Biochemist: The target is arsenate reductase from Weissella: MPITIYSFSHRSSALNALKAVIDFFERNQLPYEVVQLKDSSALPIEVTTMRQICAAEDPEATIYKNPRGMSIDDWTIRDVIAAPNKALKSPLTVEYDENNNVKRVMAGINEDMLGMFILQKQRKIELEKLISAEHTLNLNE

The starting binder is an antibody Fv, numbered sequentially along each chain: VH: QVQLVQSGAEVKKPGASVKVSCKASGYTFTDYTINWVRQAPGQGLEWMGEIDPDDGEPYYDEKFQGRVTMTRDTSISTAYMELSRLRSDDTAVYYCARLYEDLYSTLAYWGQGTTVTVSS VL: DIQMTQSPSFLSASVGDRVTITCRASQSVKETLAWYQQKPEKAPKRLIYKASTLQSGVPSRFSGSGSGTEFTLTISSLQPEDFATYYCQQGYSNKLTFGQGTKLEIK

Predicted structure:
């Protein structure tokens, strides 16, 4: 499944978290890509994708910045689409399904969420081994 | 174009404090961390710390923890570094610098430097 | 903390020489390494970033190589304006650290 790590910030705390997320994916041989906001004003993400990111399961609203003590409900989808770099934390890791729909979102560095990607990869490998072993047995019959 | 213009040279006595300013222009000030680097005469470059201009949160090298304060004023796009309880070995040129636009933490843009001399 | 060690600390060379300066990190910094040139009474100028990418406007006689813990700055044919002090800098860790510098002098 495709994983994209979005970077909206040139602040050191965000860049350090980005390095940690990249290091996690690399040492665990998990495929990913990085998409960087080059200017503060524009993000190369389609509006429909941004709607899916905002709609993704995130019960503690962890992907959003807290603008000066405002509740997370104060961020509207229109505000996020207009200025994702102001509304969203960086880095933002997004998992897509096979149809390029948003499946999962993660802000910053979150070891429990990153661990789920390892388990997901391991389960896929074990399933592929079982299918291959069954196919080989059928051919020998 | 990105510019960082620093305040002028300072002469201080031991025990005093110094506050150096760094005015940024040519980019969105709150989007990039400002780093402070000093260089004593005949010596190498020494990273002192950084200030996040968006929320004002600093991060200091532990050598300066307790003596340095880094702040900013977003209304005038200016970062500040204040060093207290000055000693003669704090005599140095103090630089502000900004990160490059890529994902790597390297210092592409530098101020002209501020000479701080600490002598009795 | 990641320590950066440059070698040599001083280098004497003639115009036209090929010059090599090395930088060693105490632990891997991947490709997150920059090289700076500093002339007397001037701010440092970045020459190379991401270990081997040449800054726009820097002469092609400068090149960088390496990854992980060992990095090299090479000047293929030394020019009079290249006499300066050179620093490496890692940006991989939460702190930025510099090598101690290499002073390049004319022979």
């Amino acid at each position: 499944m495709p994983i994209t790590i979005y970077s909206f910030s040139h602040r050191s705390s965000a860049l350090n978290a980005l390095k940690a997320v990249i290091d996690f994916f690399e040492r665990n041989q998990l495929p990913y890509e990085v998409v960087q906001l080059k200017d503060s004003s524009a993000l190369p993400i389609e509006v429909t994708t941004m709607r899916q990111i905002c709609a993704a399961e995130d019960p503690e609203a962890t992907i959003y910045k807290n603008p000066r003590g405002m509740s997370i409900d104060d961020w509207t989808i229109r505000d996020v689409i207009a200025a994702p770099n102001k509304a969203l934390k960086s880095p933002l890791t997004v998992e897509y399904d096979e149809n390029n729909n948003v499946k999962r979102v993660m802000a910053g560095i979150n070891e429990d969420m990153l661990g789920m990607f390892i388990l997901q990869k391991q389960r896929k490998i074990e399933l592929e081994k079982l299918i291959s072993a069954e196919h080989t047995l059928n051919l020998n019959e | 174009q990105v510019q960082l213009v620093q305040s002028g040279a300072e002469v201080k006595k031991p025990g005093a404090s110094v506050k150096v300013s760094c005015k940024a222009s040519g980019y969105t000030f709150t989007d990039y961390t400002i780093n402070w680097v000093r260089q004593a005469p005949g010596q190498g470059l020494e990273w002192m710390g950084e200030i996040d201009p968006d929320d004002g949160e600093p991060y200091y090298d532990e050598k300066f923890q307790g003596r340095v304060t880094m702040t900013r004023d977003t209304s005038i796009s200016t970062a500040y570094m204040e060093l207290s309880r000055l000693r003669s070995d704090d005599t140095a040129v103090y630089y502000c610098a900004r990160l490059y636009e890529d994902l790597y933490s390297t210092l592409a843009y530098w101020g002209q430097g501020t000479t701080v001399t600490v002598s009795s | 903390d990641i320590q950066m060690t440059q070698s040599p600390s001083f280098l004497s060379a003639s115009v036209g020489d090929r010059v090599t300066i090395t930088c060693r990190a105490s632990q891997s910094v991947k490709e997150t390494l920059a090289w700076y040139q500093q002339k007397p009474e001037k701010a440092p100028k970045r020459l190379i970033y991401k270990a081997s990418t040449l800054q726009s406007g820097v002469p092609s006689r400068f090149s960088g190589s390496g990854s992980g813990t060992e990095f090299t700055l090479t000047i293929s044919s030394l020019q009079p304006e290249d006499f300066a002090t050179y620093y490496c800098q890692q940006g991989y860790s939460n702190k930025l650290t510099f090598g101690q510098g290499t002073k390049l002098e004319i022979k």

Where do they meet?

Structural biologist: Mainly along the target's helical stretch from S12 to E26, with loop residues H10 and R11 and strand residue Q36. All structures and binding effects here are computed, not measured.

Biochemist: Does light-chain Y92L improve the fit?

Structural biologist: Y92 hydrogen-bonds to target D23. No, predicted binding worsens greatly, and no reliable pose emerges, probably because leucine cannot supply that bond.

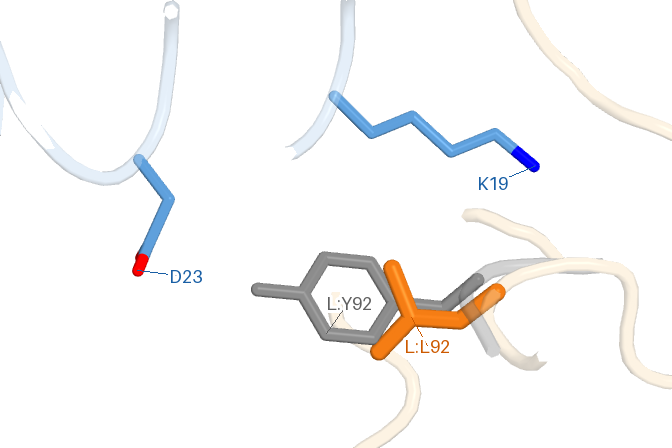
Light-chain Y92L near target K19 and D23, with the old side chain gray, the new one orange and target residues blue. In every panel, a dashed line is a polar contact in that particular model; the text follows the consensus of the predictions, so the two can differ.

Biochemist: Is heavy-chain Y32S bad news for binding?

Structural biologist: Y32 rests against target H10. Yes, the prediction is very bad news, with no dependable placement for the antibody. Serine is presumably too small to replace the ring.

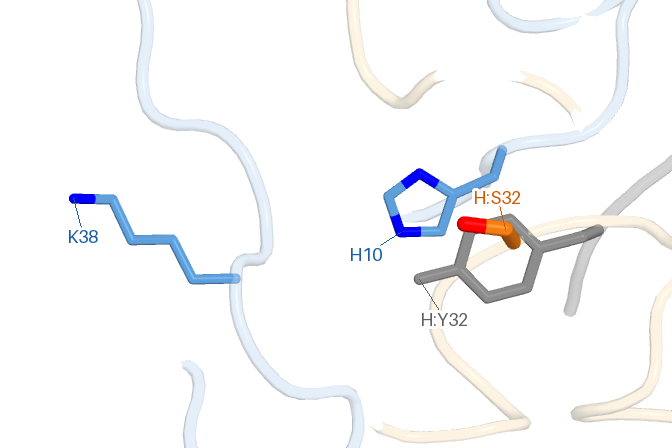
Heavy-chain Y32S near target H10 and K38.

Biochemist: Does heavy-chain L103Y favour binding or disfavour it?

Structural biologist: L103, in CDR-H3, touches target L18 and Q36. The mutation favours predicted binding, making this mutant the current lead. Tyrosine keeps both contacts and reaches target I22 and V34, apparently filling a mostly hydrophobic patch more completely. Elsewhere, heavy-chain T30 and D31 engage target K86, and D31 also bonds to target N85, while heavy-chain D54 and E101 lose bonds to target K65 and Q36, respectively.

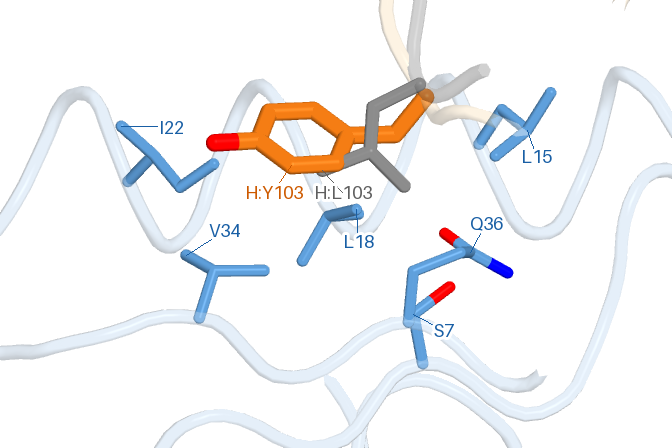
Heavy-chain L103Y among target L18, I22, V34 and Q36.

Biochemist: Tell me plainly whether adding heavy-chain T33N helps or harms.

Structural biologist: T33 sits against target S12, hydrogen-bonding to its backbone and side chain. Asparagine is predicted to help and joins the current lead. It makes the same contacts, while heavy-chain D52 loses its packing against target R11, so the contacts don't explain the gain.

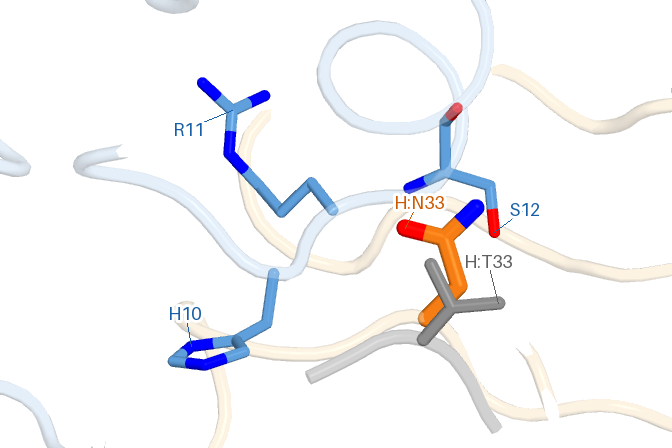
Heavy-chain T33N beside target H10, R11 and S12.

Biochemist: How does heavy-chain D102R alter recognition?

Structural biologist: D102 only grazes target H10, L15 and Q36. Modelled recognition worsens sharply, leaving no trustworthy pose. Such faint contacts explain little, but arginine's bulk or opposite charge may not be tolerated.

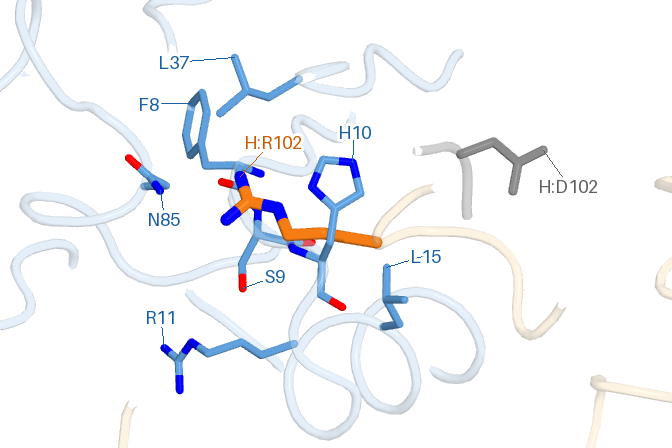
Heavy-chain D102R laid onto the earlier pose, near target H10, R11 and L15.

Biochemist: Does heavy-chain T30S improve complementarity?

Structural biologist: T30 hydrogen-bonds to target K86. No, predicted binding is about unchanged, so threonine stays. Serine merely brushes target R11, heavy-chain D31 loses its salt bridge to target K86, and heavy-chain Y103 loses its packing against target Q36. Those contacts seem dispensable.

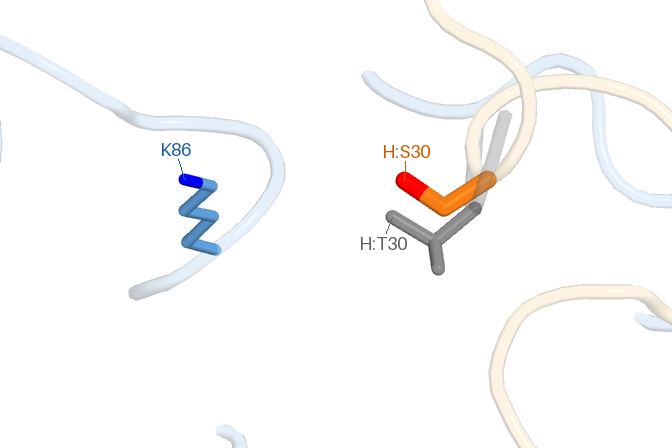
Heavy-chain T30S with target K86.

Biochemist: Does heavy-chain D31Y spell bad news?

Structural biologist: D31 hydrogen-bonds to target N85 and pairs with target K86. Yes, computed binding is far worse, with no convincing pose. A bulky ring may be a poor substitute for a carboxylate at this polar spot.

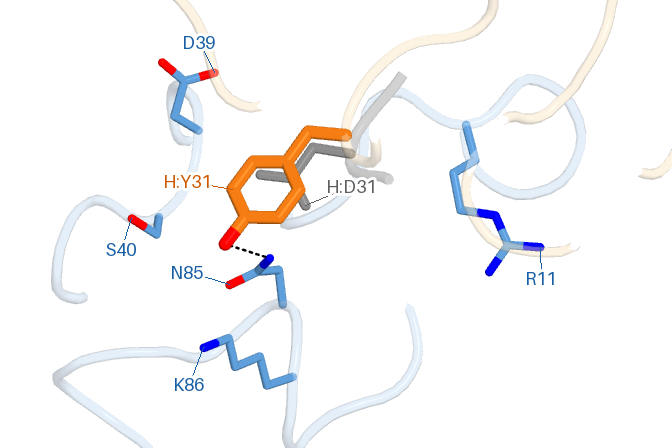
Heavy-chain D31Y near target R11, N85 and K86.

Biochemist: Is binding favoured or disfavoured by heavy-chain E101Q?

Structural biologist: E101 lies against target K38, and its backbone hydrogen-bonds to target H10. Predicted binding is strongly disfavoured. Glutamine only skims target H10, Q36 and K38. Heavy-chain D31 gains a backbone hydrogen bond to target R11, but it and heavy-chain T30 lose their bonds to target K86. Those losses were tolerated before, so I suspect the missing negative charge beside K38.

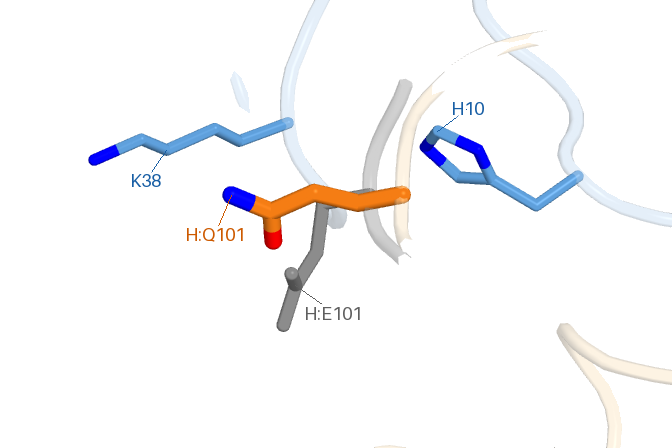
Heavy-chain E101Q with target H10 and K38.

Biochemist: Does light-chain Y92L help or harm when made in the current lead?

Structural biologist: Here Y92 both hydrogen-bonds to target D23 and leans on it. The mutation harms predicted binding severely, again leaving the pose uncertain. The heavy-chain gains apparently cannot cover for this tyrosine.

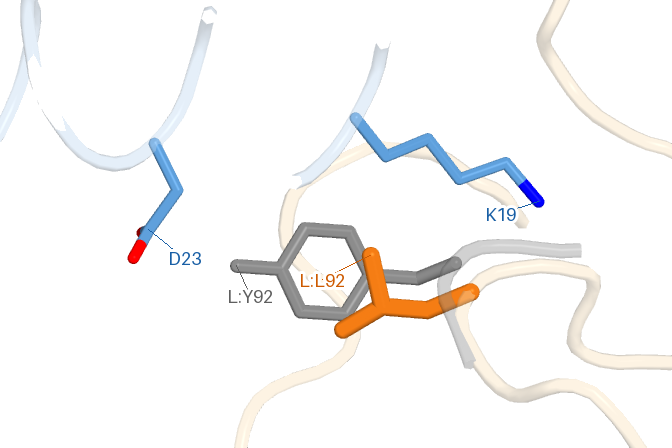
Light-chain Y92L beside target K19 and D23.

Biochemist: And how does heavy-chain Y32S affect recognition in this background?

Structural biologist: Y32 now hydrogen-bonds to target H10 and the backbone of target K38, besides resting on H10. Predicted recognition is far worse, with no settled pose. Serine has a hydroxyl, but probably lacks the reach.

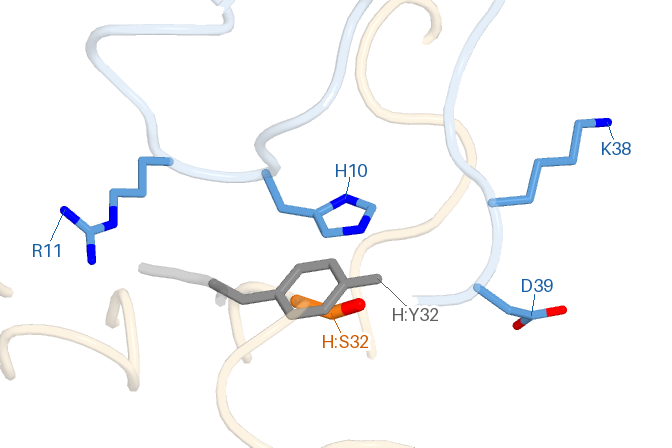
Heavy-chain Y32S near target H10, R11, K38 and D39.

Biochemist: Does heavy-chain D31A make a better match with the target?

Structural biologist: D31 holds target N85 and K86. No, expected binding falls steeply, and no credible pose appears. Since small and large replacements both fare badly, bulk alone is an unlikely cause. The aspartate's polar chemistry, perhaps its bond to N85, seems important.

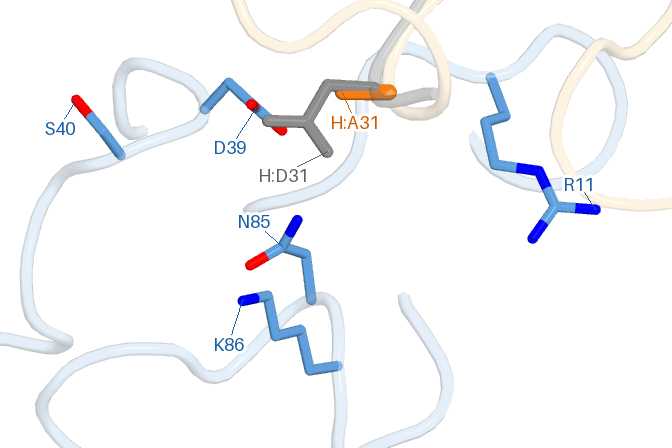
Heavy-chain D31A near target R11, N85 and K86.

Biochemist: Would heavy-chain Y103D be bad news?

Structural biologist: Y103 covers target L18, I22, V34 and Q36. Yes, very bad news for predicted binding, and the complex cannot be placed reliably. A short, charged side chain likely suits this greasy patch poorly, consistent with leucine serving and tyrosine serving better.

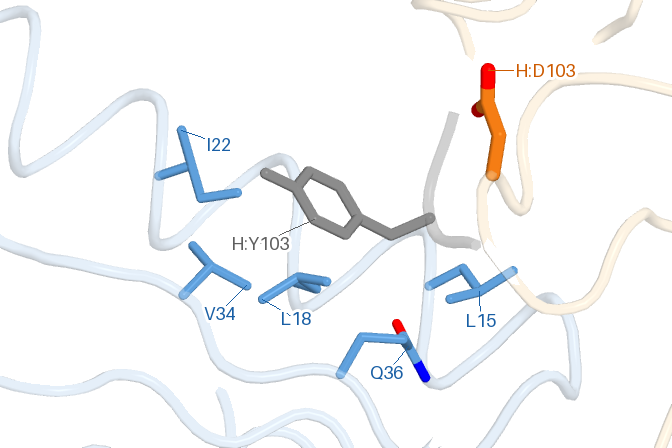
Heavy-chain Y103D laid onto the earlier pose, among target L18, I22, V34 and Q36.

Biochemist: Does heavy-chain Y32T work for binding or against it?

Structural biologist: Y32 spans target H10 and the K38 backbone. The prediction goes heavily against threonine, with no clear pose. Like serine, it probably cannot reproduce the ring's surface and length.

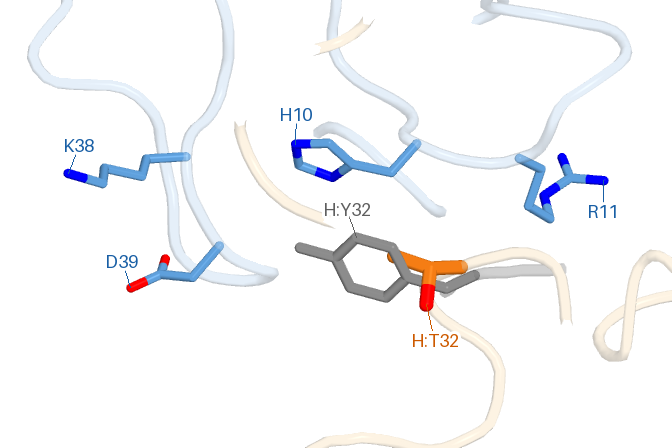
Heavy-chain Y32T laid onto the earlier pose, near target H10 and K38.

Biochemist: Put plainly, does light-chain T32F help or harm?

Structural biologist: T32, in CDR-L1, has no lasting contact with the target. The mutation helps predicted binding and enters the current lead. Phenylalanine settles against target K19, plausibly covering the lysine's hydrocarbon stem. Heavy-chain T30 and D31 lose their bonds to target K86, which again look expendable.

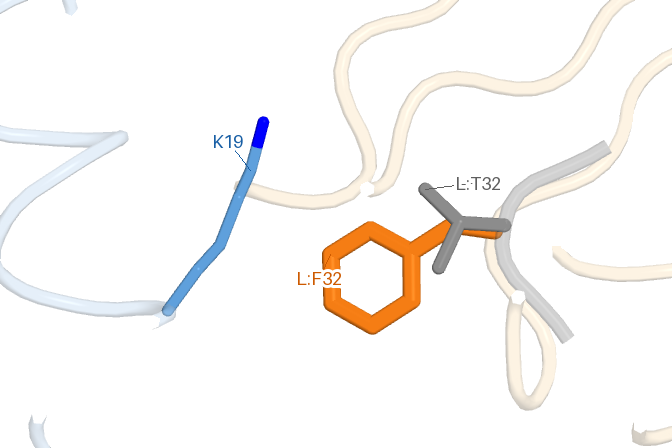
Light-chain T32F beside target K19.

Biochemist: What does heavy-chain S105M do to recognition?

Structural biologist: S105 hydrogen-bonds to target K19. Modelled recognition is essentially unchanged, so serine stays. Methionine trades that bond for packing against target S12, L15 and K19. The backbones of light-chain Y92 and S93 gain hydrogen bonds to K19, while light-chain K30 loses its packing against target E26. Gains and losses may cancel.

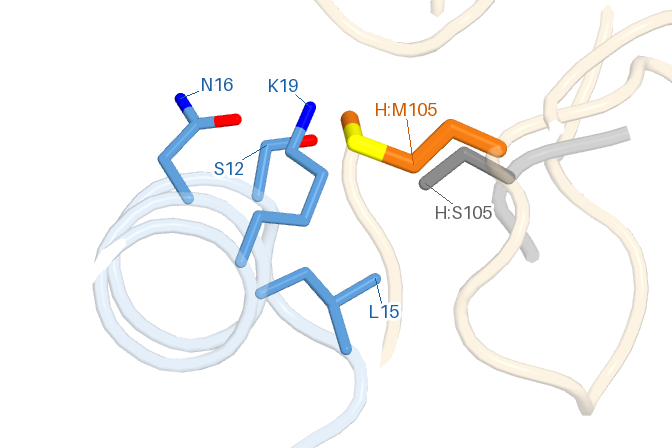
Heavy-chain S105M among target S12, L15, N16 and K19.

Biochemist: Which design ranks highest overall?

Structural biologist: The one combining heavy-chain T33N+L103Y with light-chain T32F. It is predicted to bind far better than the start, with a confidently modelled interface: VH: QVQLVQSGAEVKKPGASVKVSCKASGYTFTDYNINWVRQAPGQGLEWMGEIDPDDGEPYYDEKFQGRVTMTRDTSISTAYMELSRLRSDDTAVYYCARLYEDYYSTLAYWGQGTTVTVSS VL: DIQMTQSPSFLSASVGDRVTITCRASQSVKEFLAWYQQKPEKAPKRLIYKASTLQSGVPSRFSGSGSGTEFTLTISSLQPEDFATYYCQQGYSNKLTFGQGTKLEIK

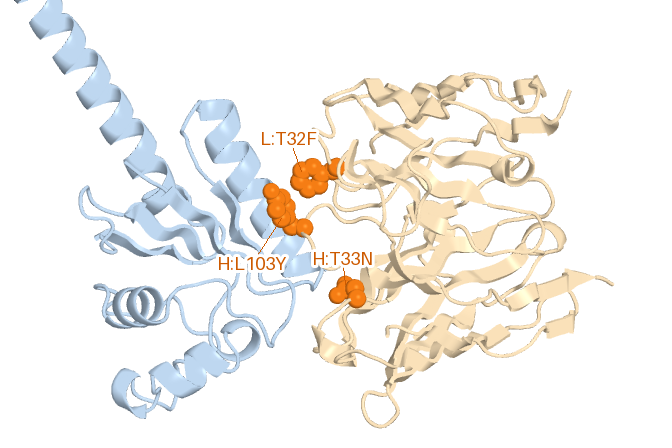
The whole final complex, with the target pale blue, the binder pale orange and side chains that differ from the start as orange spheres.

Biochemist: So what does this target want from a binder?

Structural biologist: The predictions favour aromatic rings at four places: heavy-chain Y103 over target L18, I22 and V34, heavy-chain Y32 against target H10, light-chain F32 along target K19, and light-chain Y92 bonding to target D23. They also favour asparagine at heavy-chain 33, facing target S12, and acids at heavy-chain 31, 101 and 102.

Salt bridges from heavy-chain D52 and D54 to target R11, and from light-chain K30 to target D23 and E26, add to the modelled interface, though no mutant tests them. Heavy-chain 30 tolerates serine and heavy-chain 105 methionine, without predicted benefit. The predictions argue against replacing the interface tyrosines with smaller residues, putting charge on the hydrophobic patch, or neutralising or reversing those three acids, even one that scarcely contacts the target.